The binder covers a surface of a bacterial DUF4258 domain-containing protein where strand, helix and loop residues present several arginines and lysines, a glutamate and a tryptophan. The binder itself is a helical minibinder of 74 residues. All structures and outcomes described here are computed predictions, and none has been tested by experiment.

Target sequence: MNDIVAIVKKIKNRQYEFSKHAVDQTISRDISVSEVEQAISDNAVIIEDYPNDKYGPSCLILGYTQNGRPLHIQCSYPSRWLIKIITLYQPNPELWLENRVRKSK

Starting binder sequence: MSEEVKEFYKAIEEANAKNIERMMLVLRRAAGYYEDTGDEDAKEAVKEFIERLKKYASTERDKKDLRSLEKALN

Here is the predicted structure of the unmutated complex.
């Protein structure tokens, strides 16, 4: 599986779009398009798979901006000719261990 | 036609040299809408949007992006 490599390549080539929801989140959460492109880079990893998501098959990516800010970015798989960025946020450390594993209760 | 396609045609009408970078993002969203729905009105809107933005694209990056979208659409 080379989905993360293909996603990074598509992001670098601007073969992506933002959903209306994701646009709103860039504003409300102060996450720039540049930070998204920084986070989805060679060090990015897929940490969860959502094959039955209501917006179609998607995954959750953990990546870091140049300043070290962690981002979770939910996006479509690279079989879509444009990667659709569905949602984005900075992971809450109360909910996520090391930004990548959901904490159990 | 859908309200989404009507919005895309409004964006085409509003496109100019000052807003080209924002319109490139709207164009990609229009192309994604076509990919999601197969709406033939959306396909035509994307084609018109590409042709409109070619008039204003000044960077080689934007010109390349427009050619890539056009090729993928066909």
């Amino acid at each position: 599986m080379n989905d993360i490599v293909a996603i990074v390549k598509k992001i670098k080539n601007r073969q992506y779009e933002f959903s209306k929801h994701a646009v709103d989140q860039t504003i409300s959460r102060d996450i720039s398009v540049s930070e998204v492109e920084q986070a989805i880079s060679d060090n990015a990893v897929i940490i969860e798979d959502y094959p039955n998501d209501k917006y179609g098959p998607s995954c959750l990516i953990l990546g870091y901006t140049q300043n070290g800010r962690p981002l979770h970015i939910q996006c479509s798989y690279p079989s879509r000719w444009l990667i659709k960025i569905i949602t984005l946020y900075q992971p809450n450390p109360e909910l996520w261990l090391e930004n990548r594993v959901r904490k159990s209760k | 036609m859908s309200e989404e396609v009507k919005e895309f045609y409004k964006a085409i009408e509003e496109a100019n040299a000052k807003n080209i970078e924002r319109m490139m993002l709207v164009l990609r969203r229009a192309a994604g809408y076509y990919e999601d729905t197969g709406d033939e009105d959306a396909k035509e809107a994307v084609k018109e949007f590409i042709e409109r933005l070619k008039k204003y694209a000044s960077t080689e990056r934007d010109k390349k992006d427009l050619r890539s979208l056009e090729k993928a659409l066909n």

In the starting model, binder helix 2 supplies most of the interface. Its R28 lies against target R14, its R29 against target K20, and residues 31, 32, 35 and 36 meet the target segment from R80 to K84. Binder E7, on helix 1, forms a salt bridge with target K20, while helix 4 reaches target R14 and W81. Each variant is made from, and compared with, the best design so far, called the parent.

The first variant combines R28F and L69I, and calculations indicate that the pair favors complex formation. Binder R28 packed on target R14 and hydrogen-bonded to the Y16 backbone, whereas F28 rests on target R14 and E17. On helix 4, I69 gives up the leucine's contact with target W81, and binder R61 trades its contacts with target K12 and R14 for a salt bridge to E37. Removing a positive charge beside R14 may help, although this variant does not separate the two substitutions. Both are carried forward.

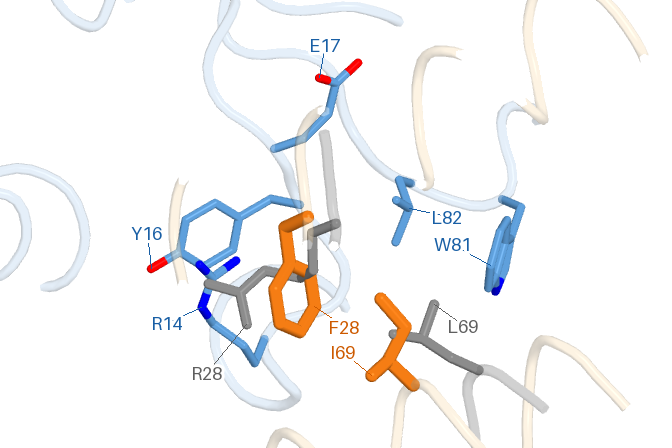
R28F and L69I near target R14, Y16, E17 and W81, with old side chains in gray, new ones in orange and target residues in blue. Dashes in these pictures mark polar contacts in a single prediction; a bond that most other predictions lack is treated as absent in the text.

E7M seems, by prediction, to hurt binding. The binder glutamate paired with target K20, while the uncharged methionine finds no lasting partner, so the missing salt bridge is the likely cost.

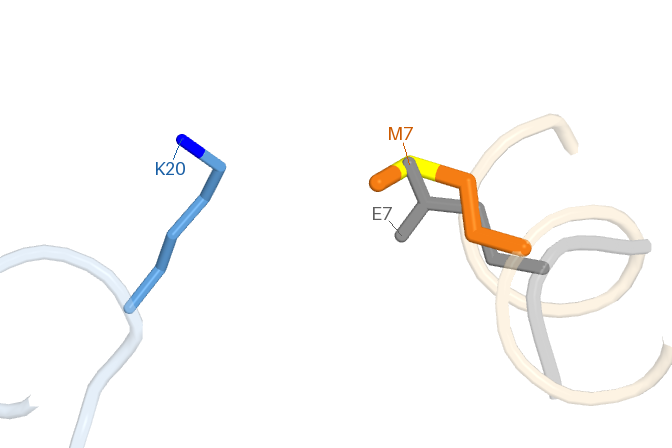
E7M beside target K20.

The binder bearing R29A is predicted to stick to the target far worse than the parent. R29 packed on target S19 and K20, and with alanine the binder can no longer be placed reliably. A methyl group is probably too short to cover that patch.

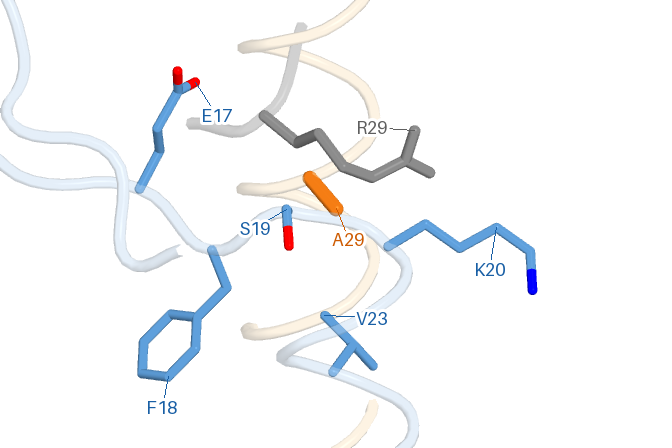
R29A with target E17, F18, S19, K20 and V23.

Once E35G is made, the binder is expected to grip the target far more loosely. In the parent, E35 packs on target R80 and W81, forms a salt bridge with R80 and hydrogen-bonds to the backbone of W81 and L82. Glycine has no side chain to do this and also tends to weaken helices, either of which could explain why no dependable complex emerges.

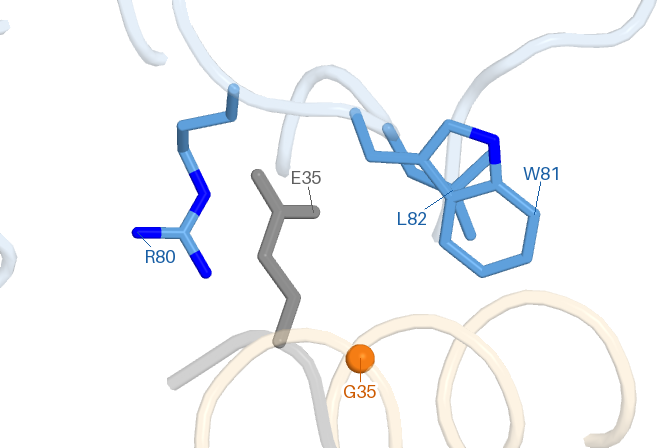
E35G at the target loop of R80, W81 and L82.

Calculations indicate that E13D with F28Q strongly disfavors complex formation. Binder E13, on helix 1, has no stable contact with the target, whereas F28 lies on target R14 and E17. Loss of the ring is the more obvious suspect, but the variant's placement is uncertain and neither substitution is tested alone.

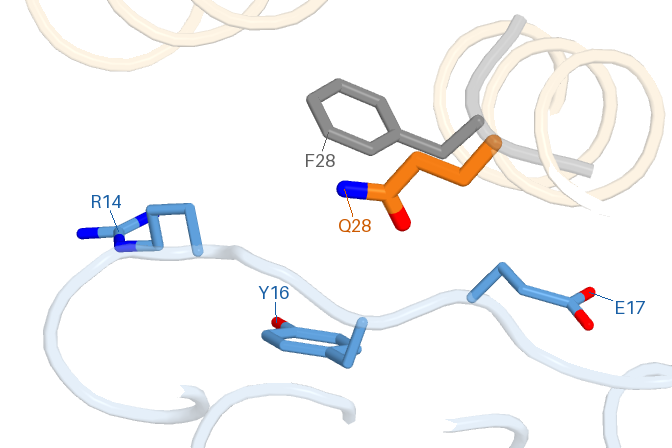
F28Q with target R14, Y16 and E17.

F28R together with G32S seems to hurt predicted binding severely. Arginine returns a positive charge to the neighborhood of target R14, and serine adds a side chain where the starting binder's backbone hydrogen-bonded to target R80. Repulsion and crowding are both plausible, but there is no trustworthy bound structure in which to check them.

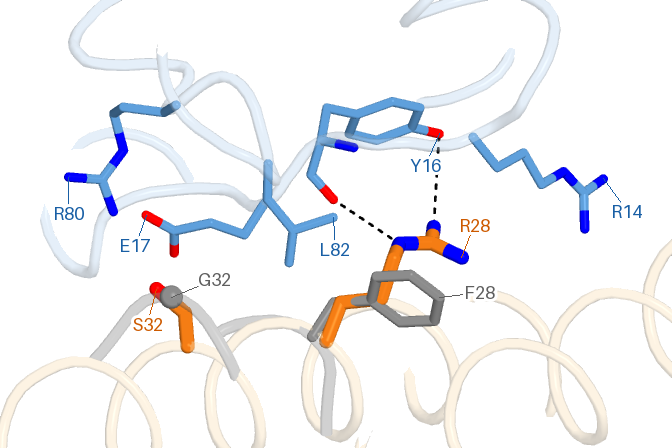
F28R and G32S with target R14, Y16, E17, R80 and L82.

With E7Y and E35D, the binder is computed to adhere far worse than the parent. Tyrosine cannot reproduce the salt bridge to target K20. Aspartate keeps the charge at binder position 35 but is one methylene shorter, and may fall short of the backbone of target W81 and L82. The binding mode is unresolved, and either change could be responsible.

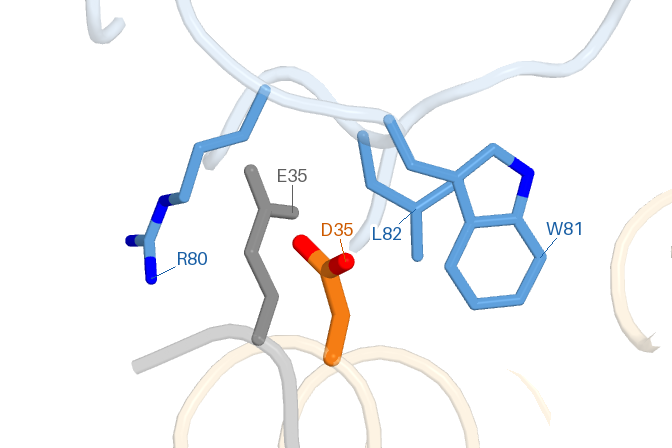
E35D beside target R80, W81 and L82.

When F28R is made alone, the predicted grip is looser than the parent's. The arginine packs on target Y16 and brings its charge close to target R14, in place of the ring's packing on R14 and E17. This isolates position 28 and shows that phenylalanine is preferred there, probably because it covers R14 without repelling it.

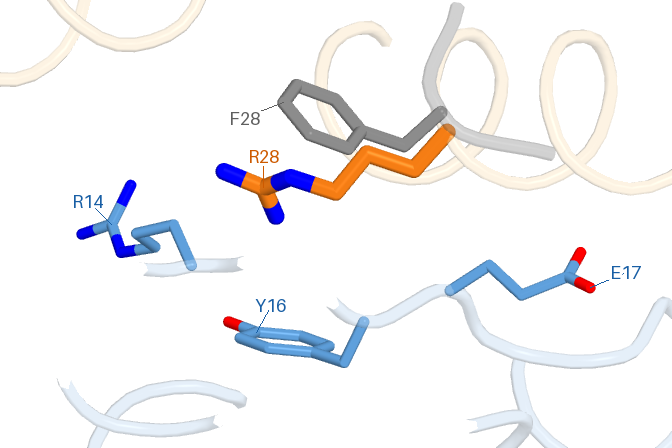
F28R with target R14, Y16 and E17.

Pairing F28R with E35M strongly disfavors the complex in the calculations, and no well-defined binding mode remains. The loss exceeds that from F28R alone, which implicates position 35. Methionine has the length to pack but lacks the carboxylate that engages target R80 and the backbone of W81 and L82.

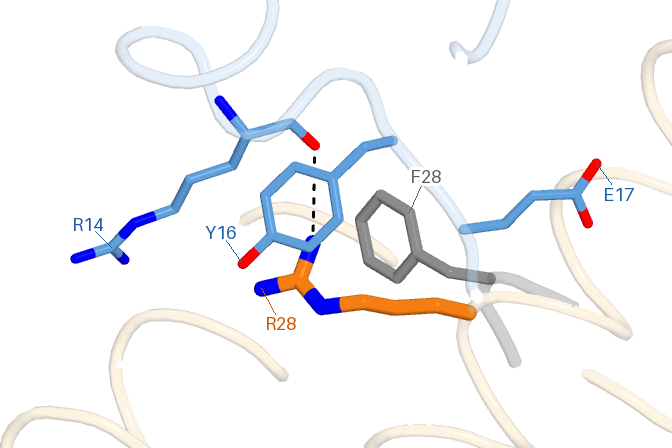
The F28R site among target R14, Y16 and E17.

D65Y and S68V, both on helix 4, appear to hurt modelled binding. Y65 keeps the aspartate's packing on target R14 and adds a hydrogen bond to target E37. S68 only grazed target N13, and V68 does little more with N13 and Q15. These contacts do not explain the decline.

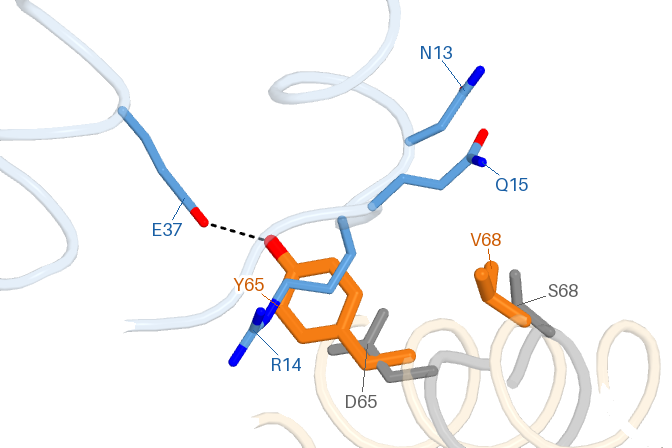
D65Y and S68V with target N13, R14, Q15 and E37.

The binder carrying E7L and R29K is expected to stick less well than the parent. Leucine forfeits the salt bridge to target K20, and lysine merely brushes target E17, F18 and K20, where arginine packed on S19 and K20. Both substitutions thin the contact around K20, so both may contribute.

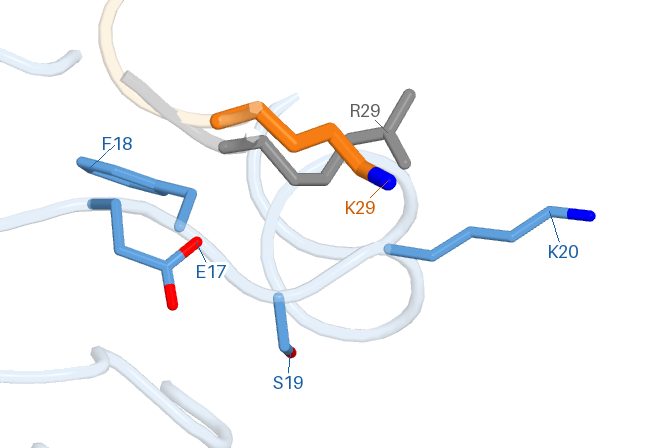
R29K with target E17, F18, S19 and K20.

Once R29M is made, the binder is predicted to grip the target more tightly than the parent does. Methionine keeps the packing on target K20, though not on S19, and the gain comes even as binder E7 loses its salt bridge to K20. A long, neutral side chain probably suits this site because it covers the lysine's aliphatic stem without a like charge, a combination that alanine, lysine and arginine do not offer. This variant becomes the parent.

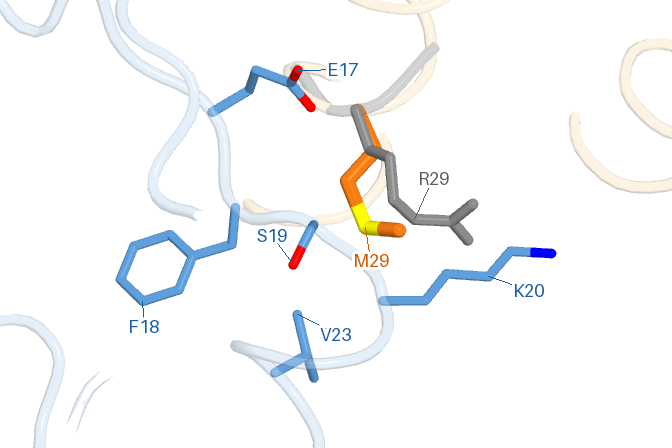
R29M with target E17, F18, S19, K20 and V23.

Calculations show Y9L with F28R to be strongly unfavorable for complex formation, and they yield no reliable placement. Arginine at position 28 has already proved costly alone. Binder Y9 makes no persistent target contact, so any further harm from leucine may act through the binder's own fold.

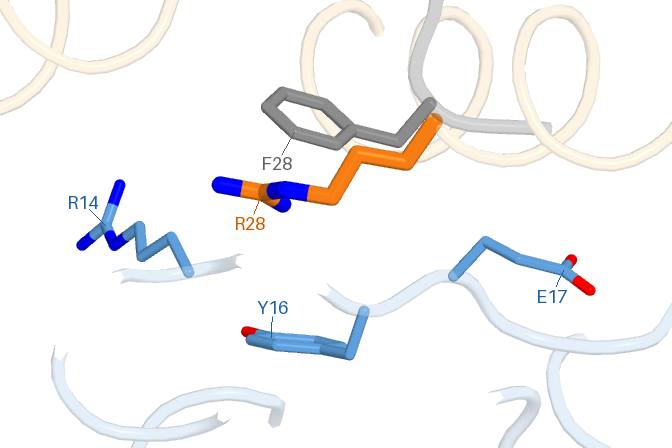
F28R next to target R14, Y16 and E17.

N16S with I20A seems to do severe harm to predicted binding. Neither binder N16, in the loop before helix 2, nor I20, within that helix, holds a steady contact with the target, yet the variant has no convincing bound arrangement. The contacts offer no explanation, although these residues may help to position helix 2.

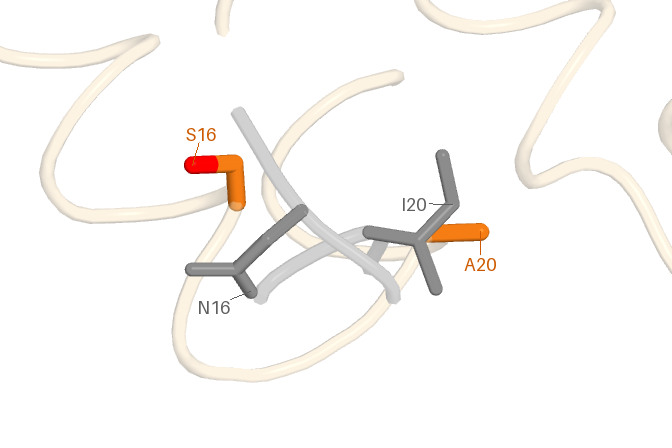
N16S and I20A, with no target residue near enough to be drawn.

The binder bearing D36R and I69L is predicted to stick better than the parent. D36 formed salt bridges with target R80 and K84 but sat near the like charge of target E17. R36 instead pairs with E17 and packs on R80, while lying near the positive K84. The restored L69 again rests on target W81. Elsewhere, binder E7 regains its salt bridge to target K20, binder A31 leaves W81, and binder E35 loses its salt bridge to R80. The gain could come from either substitution, and both pass into the new parent.

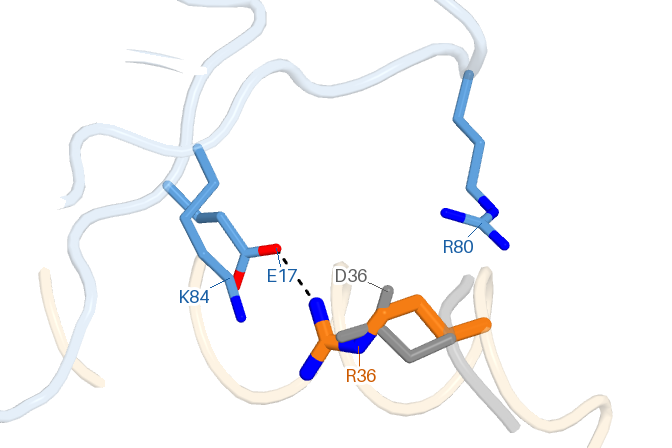
D36R with target E17, R80 and K84.

With L25Y and F28M in place, the expected grip is far looser. Binder L25 packed on target F18 and V33, whereas tyrosine leaves F18, lies against R14, Y16 and V33, and hydrogen-bonds to E37. M28 stays on target R14, which also gains contacts from binder M24, R61 and D62. However, binder E7 and M29 both release target K20, and E35 loses its bond to the target L82 backbone. The bulkier tyrosine may shift the binder toward R14 at the expense of these sites, although its effect is not isolated.

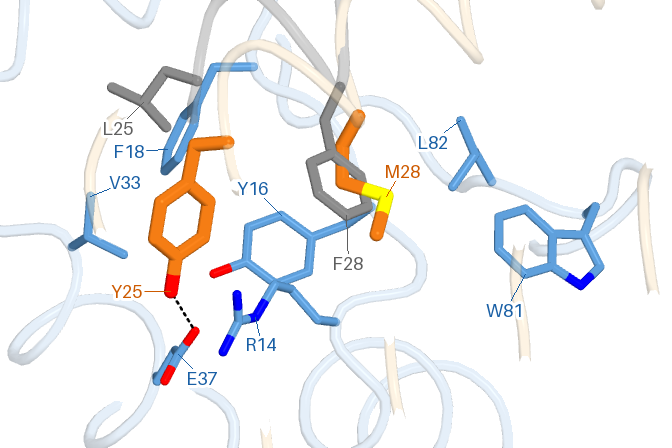
L25Y and F28M with target R14, Y16, F18, V33 and E37.

Calculations indicate that F28R with S68V disfavors complex formation. R28 hydrogen-bonds to target R14 and Y16 and packs on Y16 and E17, replacing the ring's packing on R14. V68 reaches target R14, Q15 and W81, where serine had no regular partner. Meanwhile, binder L69 and A72 come off W81, and the bridge from binder E7 to target K20 breaks. The added contacts apparently do not repay those displaced.

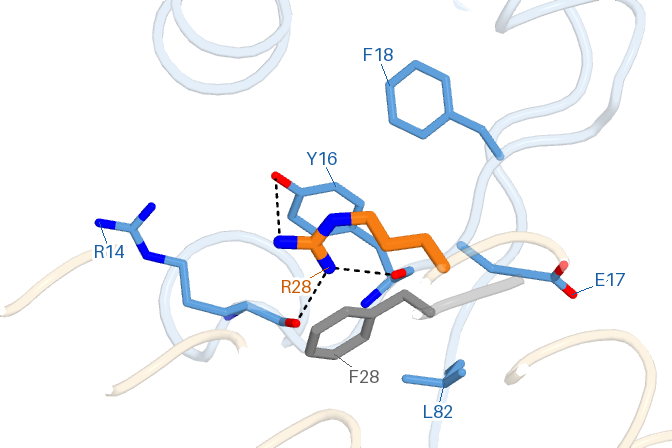
F28R with target R14, Y16, E17, F18 and L82.

V46A seems to hurt computed binding. Neither valine nor alanine at this helix 3 position stays in contact with the target, and the only interface change is new packing of binder R22 on target I27. That does not account for the loss, which may reflect poorer packing within the binder.

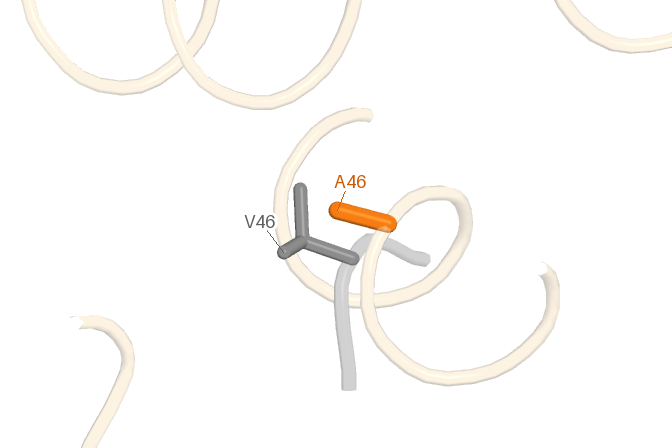
V46A, with no target residue close enough to be shown.

The best design overall is the variant that introduced D36R and I69L, and it is predicted to bind far better than the start. It differs from the starting binder by R28F, R29M and D36R, since position 69 has returned to leucine, and its interface is modelled with confidence.

Final binder sequence: MSEEVKEFYKAIEEANAKNIERMMLVLFMAAGYYERTGDEDAKEAVKEFIERLKKYASTERDKKDLRSLEKALN

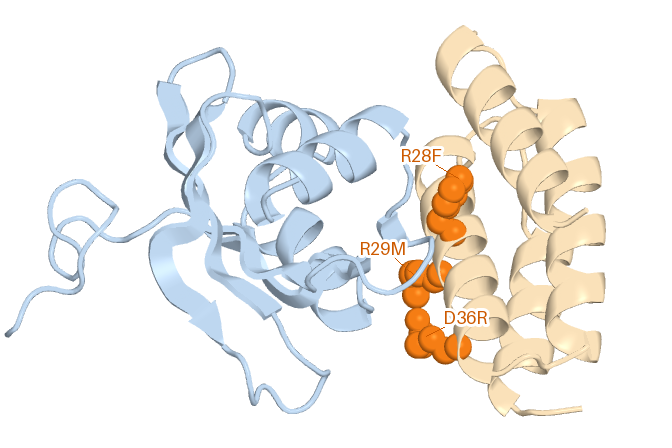
The final complex, with the target in pale blue, the binder in pale orange and side chains that differ from the start as orange spheres.

Against this target, the predictions favor a helix 2 that meets basic residues with sizeable nonpolar side chains: phenylalanine at binder position 28 on target R14, and methionine at 29 on target K20. They also favor glutamate at 35, which hydrogen-bonds to the backbone of target W81 and L82, and glutamate at 7, within reach of K20. Paired substitutions give less direct support to leucine at 25 on target F18 and V33, arginine at 36 opposite target E17, and leucine at 69, which joins binder A72 on W81. The predictions disfavor a positive charge at 28 or 29, truncation at 29 or 35, and new contacts gained at the expense of those with K20 and the W81 loop. They also argue against trimming binder V46, or N16 and I20 together, even though these residues have no steady hold on the target.